# Reshaping a minibinder for a barstar domain protein

A tryptophan stands out on the helical side of this binding site, among leucines and threonines and near a loop rich in acidic residues. The target is a barstar (barnase inhibitor) domain-containing protein, and its partner is a 77-residue minibinder. All structures and changes in binding here are computed, not measured.

Target sequence: MEYSRIKAWVDEWGGRVDYVDYVKRNGDLGVLVAFSRILWPRFVEVGNCVLWDRAYEETNFNLWCDSLSGDARKIEATLNQLRVWQIVESGDAFDDKGAMEFLAACIAKSWKSALRAEFPGRSFDVRIVASEDGPIVTFSVESQ

Starting binder: GIDYKKILKILVEGDFSGLNDNEEPSEKQLKAFKKVVEEYKKSGFTKEEAIKDLLSLQRYQPISKTKIEKYVSKFWN

Structure prediction before any mutation:
Amino acid sequence: MEYSRIKAWVDEWGGRVDYVDYVKRNGDLGVLVAFSRILWPRFVEVGNCVLWDRAYEETNFNLWCDSLSGDARKIEATLNQLRVWQIVESGDAFDDKGAMEFLAACIAKSWKSALRAEFPGRSFDVRIVASEDGPIVTFSVESQ
Amino acid sequence: GIDYKKILKILVEGDFSGLNDNEEPSEKQLKAFKKVVEEYKKSGFTKEEAIKDLLSLQRYQPISKTKIEKYVSKFWN
Repeated sequence: MEYSRIKAWVDEWGGRVDYVDYVKRNGDLGVLVAFSRILWPRFVEVGNCVLWDRAYEETNFNLWCDSLSGDARKIEATLNQLRVWQIVESGDAFDDKGAMEFLAACIAKSWKSALRAEFPGRSFDVRIVASEDGPIVTFSVESQ
Repeated sequence: GIDYKKILKILVEGDFSGLNDNEEPSEKQLKAFKKVVEEYKKSGFTKEEAIKDLLSLQRYQPISKTKIEKYVSKFWN
């Protein structure tokens, strides 16, 4: 674990602790539970789309369906986005950008596994997209 | 309060789909920002409150934080 804030904390304790101890000392149970649900979310099937359940609201879904002419893959990619800045603010540490990218990578890997577990007969394209605001994780059903 | 159904409709019409955060806003997107600013002003929001509220809508409307901050500020006055 090389993230500077964790490393600095571990060095203060003379290296007798690790990141697990960091979580114990500095963690918040509510944050840990909420983030776990981000890593292993619930999904819904609506029309021809598979959506992160958080992303679905009927009125908004119907507006996007009309706007995107029912293109399920475009609708999925649009609605299933998680923008990492929405769950954590980047500070001013030199490696905060790298830490945000690490989080996105972990979320993407977890979503691939969660989708495979729930929809074993389907393939999904889980992507990390670079943005001026930091990484975005999204998914859509894989085109064949 | 604000009419969120109207706000969502304006934002969808702006077509912020496609993960195009690194591009300059389209004419549709600029028009959507102007319309949304008008709606928040009518509803008595400050500029800062409107930006915060728009950022909270990301669950449904995946718009660049940077663009929200820039163009709401640009069109507010």

Each trial mutates the best design so far, and its mutations are dropped unless described as kept. Target residues are labelled as such; all others belong to the binder.

## The long loop and the third helix

Trial 1 makes K9Y/S17Y/L55T/I63D. S17 rests against target W64 and T78, and L55 against target W85, while K9 and I63 graze target L63 and R83, respectively. The predicted outcome is a large loss of binding. The variant cannot be placed reliably, so the cause is unclear.

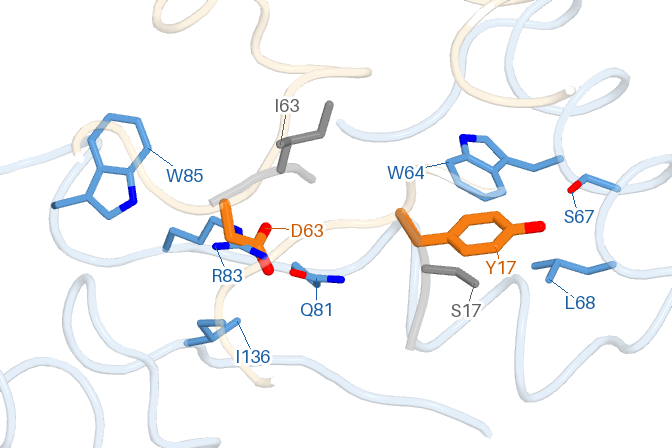
S17Y and I63D laid onto the earlier pose near target W64 and R83, with old side chains gray, new ones orange and target residues blue. Here and below, any dashes link polar atoms that lie close in one sampled model; the text counts only contacts that most of the models share.

Trial 2 makes L19Y/Q58S, where L19 lies against target V129 and Q58 against target W85. All told, the variant is predicted to bind more strongly. Y19 nestles against target A77 and Q81, hydrogen bonding to the A77 backbone and target T138. S58 stays against target W85 and adds a hydrogen bond to target Q86. Tyrosine offers both a broad ring and a hydroxyl, which may suit this partly polar patch, though either mutation could explain the gain. Both are kept.

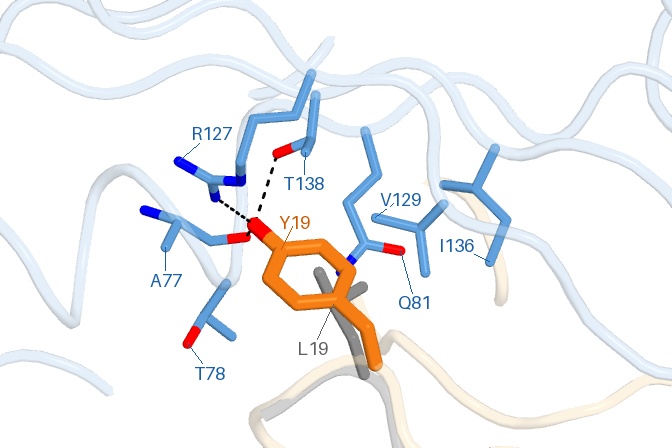
L19Y beside target A77, Q81, V129 and T138.

Trial 3 makes Y4W/Y60R/K65I/K67E. Y4 skims target E57. Y60 touches that residue too, and its backbone hydrogen bonds to target N60 and W64. K65 meets target W85 and D133, and K67 forms a salt bridge with target E132. These swaps are expected to leave a much weaker binder. No dependable pose emerges, but reversing the charge beside target E132 is one plausible cause.

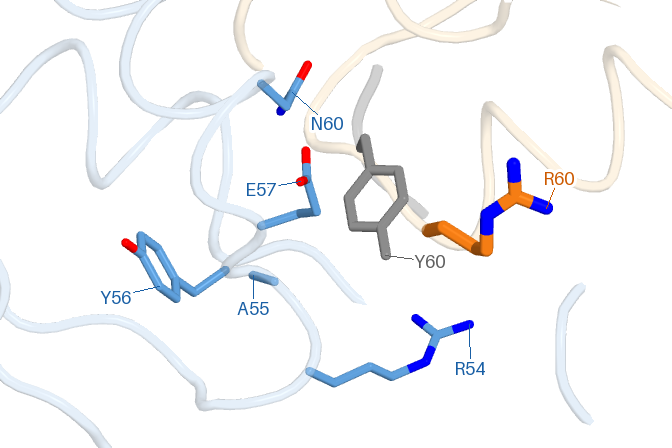
Y60R laid onto the earlier pose near target R54, E57 and N60.

## The target's strands and acidic loop

Trial 4 makes Y19P/D21N. Y19 holds its new hydrogen bonds, while D21 forms a salt bridge with target R83 and a hydrogen bond to target S131, despite sitting near the like-charged target D133. Against the best design so far, the pair lowers predicted affinity. P19 lies against target V129, and N21 only brushes target A130 and E132. Proline has no hydroxyl and asparagine no charge, so either loss could matter.

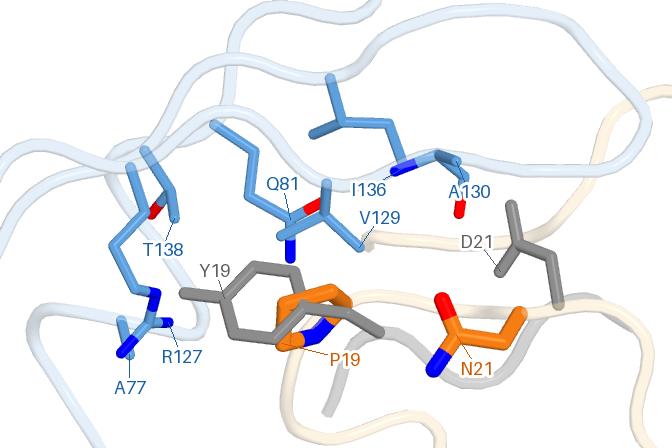
Y19P and D21N near target A77, V129, A130 and T138.

Trial 5 makes L8R/D21N, changing the leucine against target N60 and the aspartate paired with target R83. The computed result is a large loss. R8 gains a salt bridge with target E57, but N21 loses the one with target R83. Salt bridges are apparently not interchangeable here.

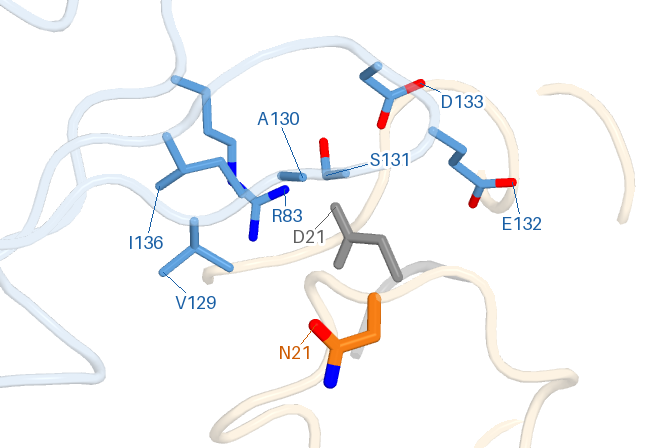
D21N beside target R83, S131 and D133.

## Around the target's tryptophans

Trial 6 makes Y4F/F16L at residues that only graze target E57 and W64, respectively. Overall, the variant is predicted to bind far more weakly. Neither replacement holds a lasting contact, and D21 loses its hydrogen bond to target S131. The original side chains may support the binder's own shape, since their faint contacts hardly explain the drop.

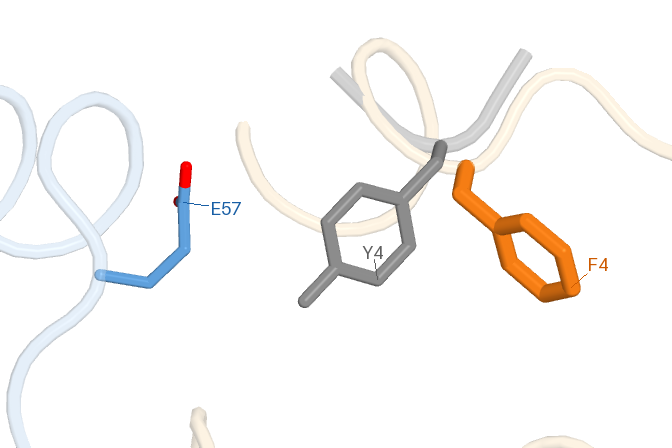
Y4F near target E57.

Trial 7 makes V12L/K65R. V12 sits against target L63 and W64, while K65 lies along target W85, its backbone hydrogen bonded to target D133. The exchange is expected to weaken binding greatly. Both replacements retain these contacts, and R65 adds a salt bridge with target E89, although L8 leaves target N60. Leucine's extra bulk might shift the first helix, but the contacts give no clear explanation.

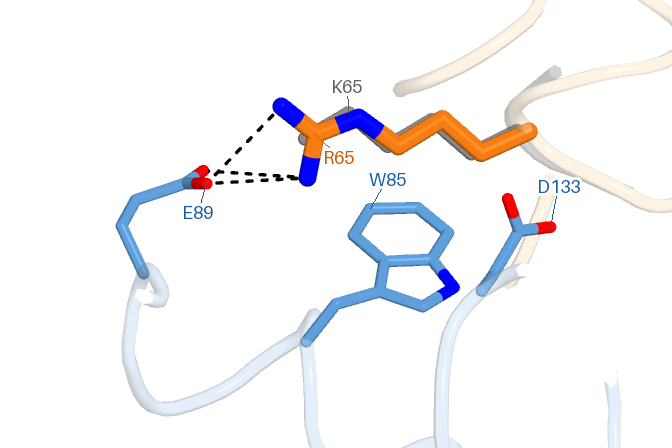
K65R beside target W85, E89 and D133.

Trial 8 makes L8V/F16W/S58P/Y60P. L8 touches target N60, F16 skims target W64, S58 meets target W85 and Q86, and Y60 bonds through its backbone to target N60 and W64. Modelled affinity falls far below that of the best design so far. The pose is uncertain. Proline lacks a backbone NH, so placing it twice in the third helix may distort that segment.

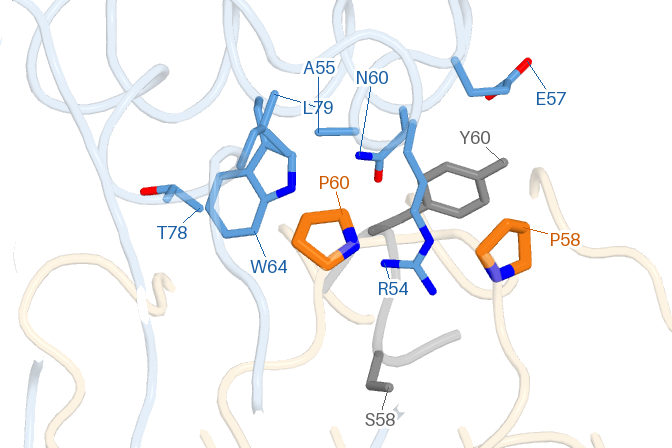
Y60P and S58P laid onto the earlier pose near target E57, N60 and W64.

Trial 9 makes V12I/S58T/Y60F/P62M. V12 and Y60 face the target helix carrying W64, S58 bonds to target Q86, and P62 rests against target T78. The predicted effect is a large loss. No reliable placement is found, showing that even mostly conservative substitutions can be costly together.

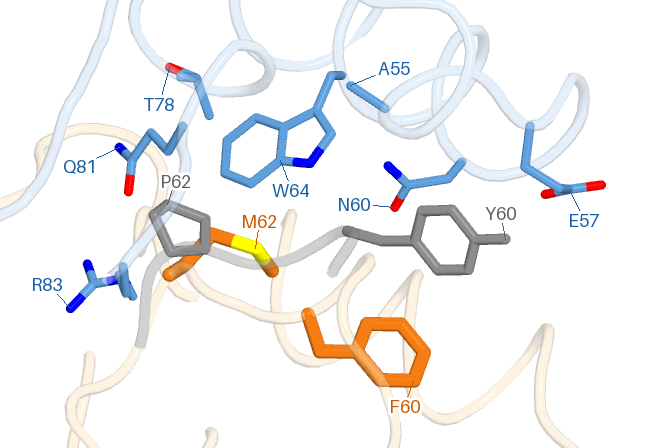
Y60F and P62M laid onto the earlier pose near target E57, N60 and T78.

## The charged rim

Trial 10 makes K5Y/V12E/D21Q/K67H. K5 touches target T59, V12 meets target L63 and W64, and D21 and K67 pair with target R83 and E132, respectively. Taken together, the variant is predicted to bind much more weakly. Its pose is unresolved, but disrupting those charge pairs while putting an acid against a hydrophobic patch is probably unfavorable.

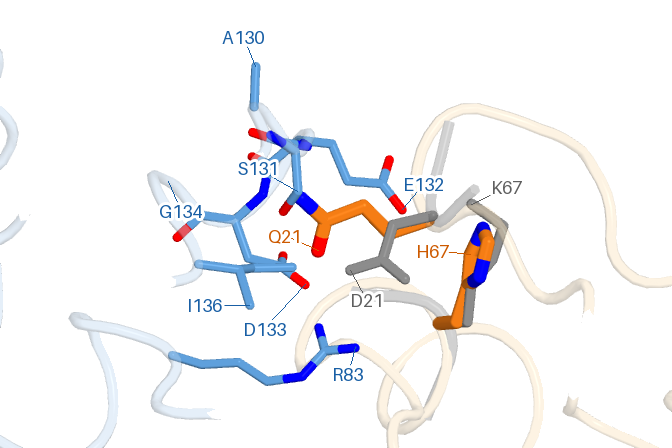
D21Q and K67H laid onto the earlier pose near target R83 and E132.

Trial 11 makes Y4F/R59M. Y4 brushes target E57, while R59 leans on target R54 and hydrogen bonds to its backbone, despite their shared charge. These substitutions should, by prediction, leave a far weaker binder. F4 has no stable contact, and M59 touches target R54 without the hydrogen bond. That bond may outweigh the repulsion, although Y4F also appeared in an earlier loss.

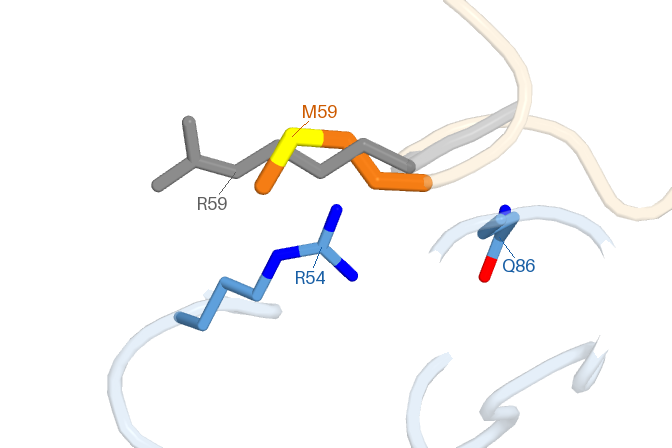
R59M beside target R54 and Q86.

Trial 12 makes S17G/R59N, with S17 against target W64 and T78 and R59 bonded to the target R54 backbone. Relative to the best design so far, predicted affinity drops sharply. G17 scarcely reaches target W64, while N59 hydrogen bonds to target R54 and Q86. Glycine may loosen the loop, and hydrogen bonds from position 59 evidently do not ensure a gain.

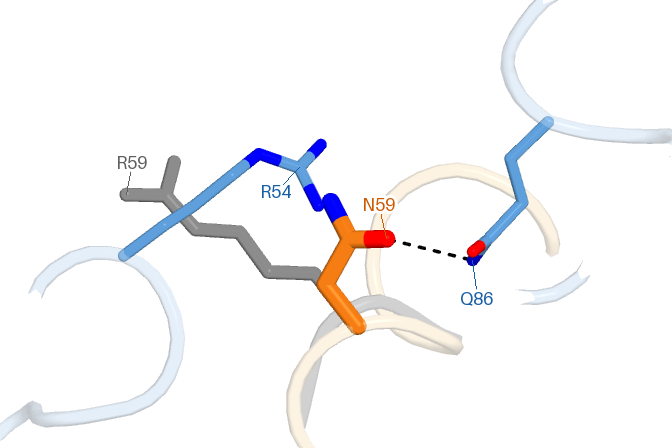
R59N beside target R54 and Q86.

## The first helix and neighboring loops

Trial 13 makes V12L/S17G/N22Y/T66H. V12 and S17 both touch target W64, N22 hydrogen bonds to the target E132 backbone, and T66 to target D133. The computed outcome is a large loss. The placement is doubtful, though bulky rings may fit poorly where small polar residues meet the acidic loop.

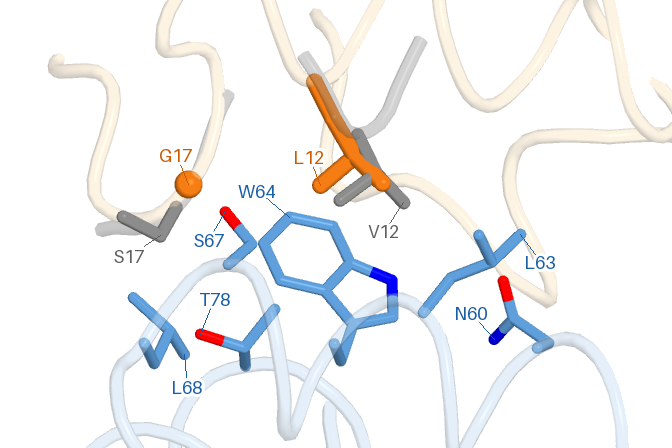
V12L and S17G near target L63, W64 and T78.

Trial 14 makes K9D/V12I/Y19P/N22P. K9 and V12 contact target L63, Y19 bonds to target A77 and T138, and N22 to target E132. In sum, the variant is predicted to bind far more weakly. I12 retains valine's contacts, but D9 hardly reaches target L63. P19 touches target Q81, V129 and T138 without hydrogen bonding, and P22 disengages. The loop's lost polar contacts probably contribute.

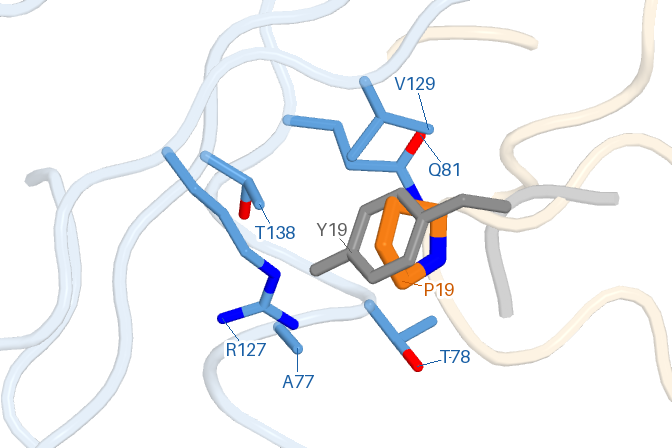
Y19P near target Q81, V129 and T138.

Trial 15 makes L8F/G18N/Q61V/K65R. L8 touches target N60, G18 grazes target T78, Q61 bonds to target N60 and rests against target W64, and K65 meets target W85 and D133. The swaps are expected to leave a stronger binder. F8 stays against target N60, N18 has no lasting contact, and V61 makes only faint ones. R65 adds a salt bridge with target E89, and P62 settles against target W64. Both features also appeared in the weaker trial 7 variant, so the benefit seems to depend on the combination. All four mutations are kept.

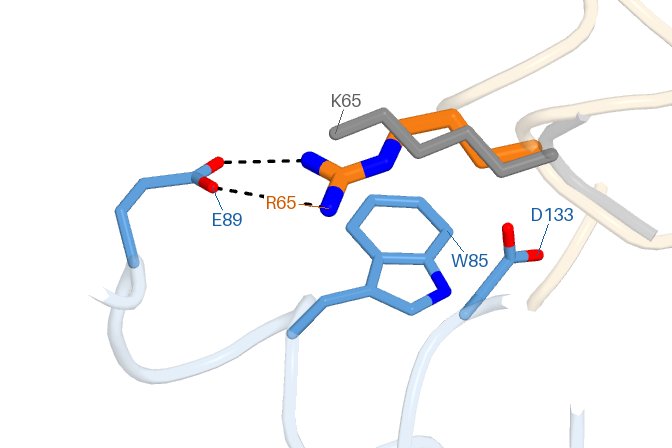
K65R beside target W85, E89 and D133.

Trial 16 makes K5D/V36A. K5 lies against target T59, while V36, in the second helix, has no regular target contact. From the new baseline, modelled affinity falls steeply. D5 only skims target T59, and A36 remains out of contact. Aspartate may be too short or unwelcome near target E57, or alanine may weaken the binder's fold.

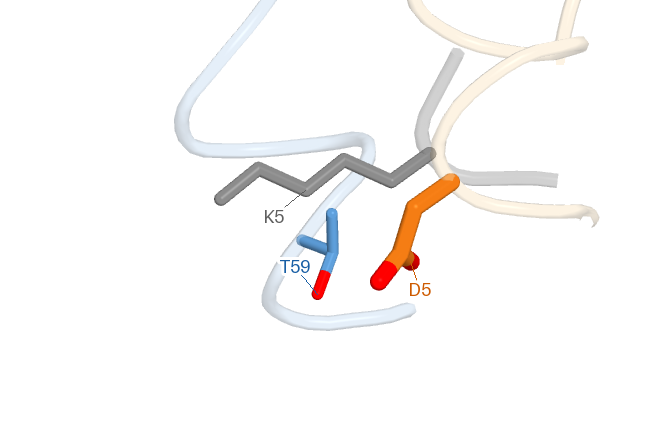
K5D near target T59.

## The loop facing target R83 and S131

Trial 17 makes V12I/N20L/D21N/R59K. V12 touches target L63 and W64, N20 has no steady partner, D21 pairs with target R83, and R59 bonds to target R54. The prediction is a large loss. I12 preserves its contacts and L20 brushes target A130 and S131, but N21 disengages and K59 retains the repulsion without the hydrogen bond. K5, F8 and K9 also lose contact, suggesting a wider shift.

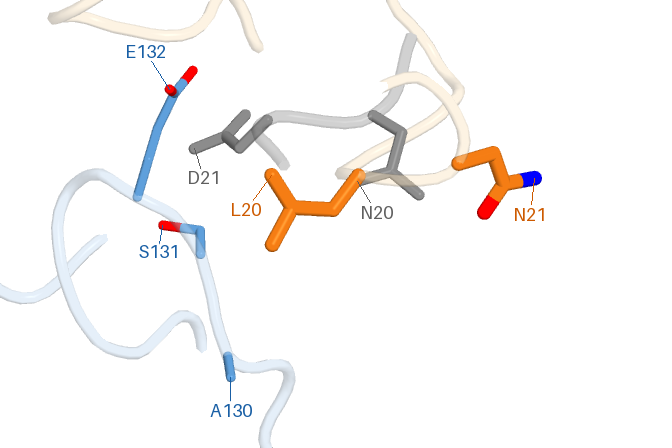
D21N and N20L near target A130, S131 and E132, with the old binder laid onto the new pose.

Trial 18 makes F8Y/S17A/D21N/N22S. F8 touches target N60, S17 now meets target W64 and L68, D21 bonds to target R83 and S131, and N22 to the backbone of target A130 and E132. Altogether, the variant is predicted to bind much more weakly. No trustworthy pose results, though the loop's polar network may again be disrupted.

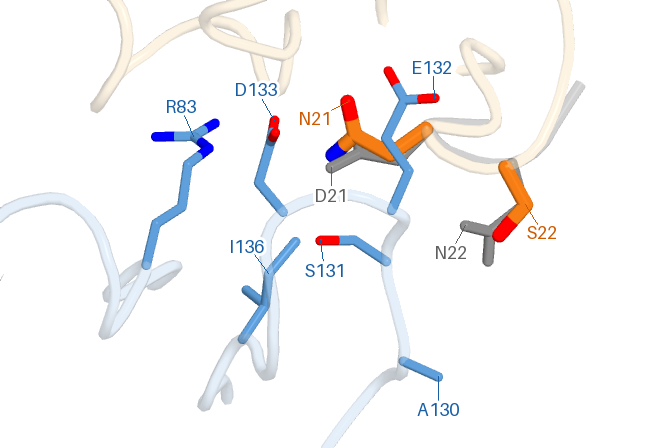
D21N and N22S near target R83, S131 and E132.

Trial 19 makes F8I/S17A/D21V/R59Y, whose original residues contact target N60, W64, R83 and R54, respectively. These replacements are expected to leave a far weaker binder. I8 moves to target L63, A17 retains serine's contacts, V21 meets target S131 and I136, and Y59 touches target R54 and Q86. Simple packing apparently cannot replace the lost salt bridge and hydrogen bonds.

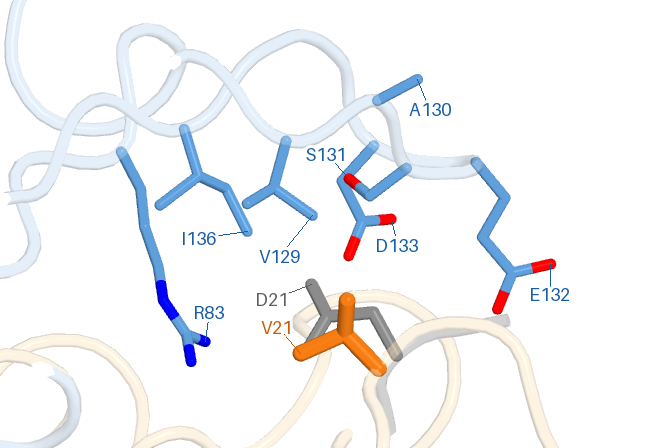
D21V near target R83, S131 and I136.

## What the target favors

The best design overall comes from trial 15. It carries L8F/G18N/L19Y/Q58S/Q61V/K65R and is predicted to bind more strongly than the start, with a confidently modelled interface.

Final binder: GIDYKKIFKILVEGDFSNYNDNEEPSEKQLKAFKKVVEEYKKSGFTKEEAIKDLLSLSRYVPISRTKIEKYVSKFWN

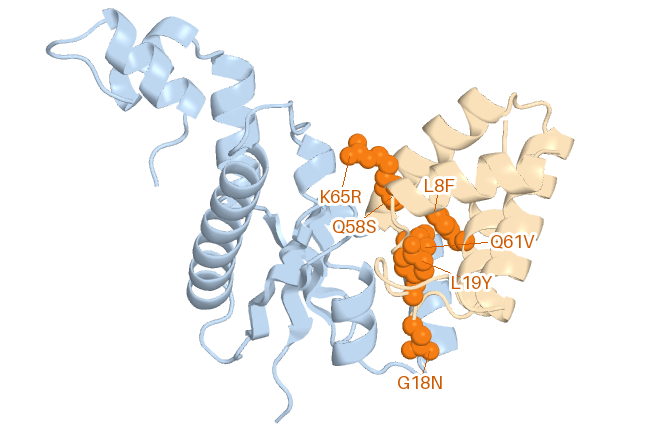
The whole final complex, with the target pale blue, the binder pale orange and side chains that differ from the start as orange spheres.

Because mutations always came in groups, individual preferences are inferences. On the target's helices, the predictions favor F8 against target N60, compact V12 against target L63 and W64, and small S17 and P62 around that tryptophan. Long lysines at 5 and 9 and aromatic Y60 complete this face. Y19 arrived with a gain, although it is not among the final model's main contacts.

Around the rim, the predictions favor an acid at 21 for target R83, and bases at 65 and 67 for target E89 and E132. Small polar N22, S64 and T66 hydrogen bond to the acidic loop, S58 to target Q86, and R59 to the target R54 backbone, while L55 and R65 cover target W85.

The changes to avoid, as modelled, are neutralizing D21, enlarging V12, replacing R59 or Y60, and putting proline into the third helix or at 19 or 22. Even Y4, with little target contact, is best left alone, since every variant that changed it lost predicted affinity.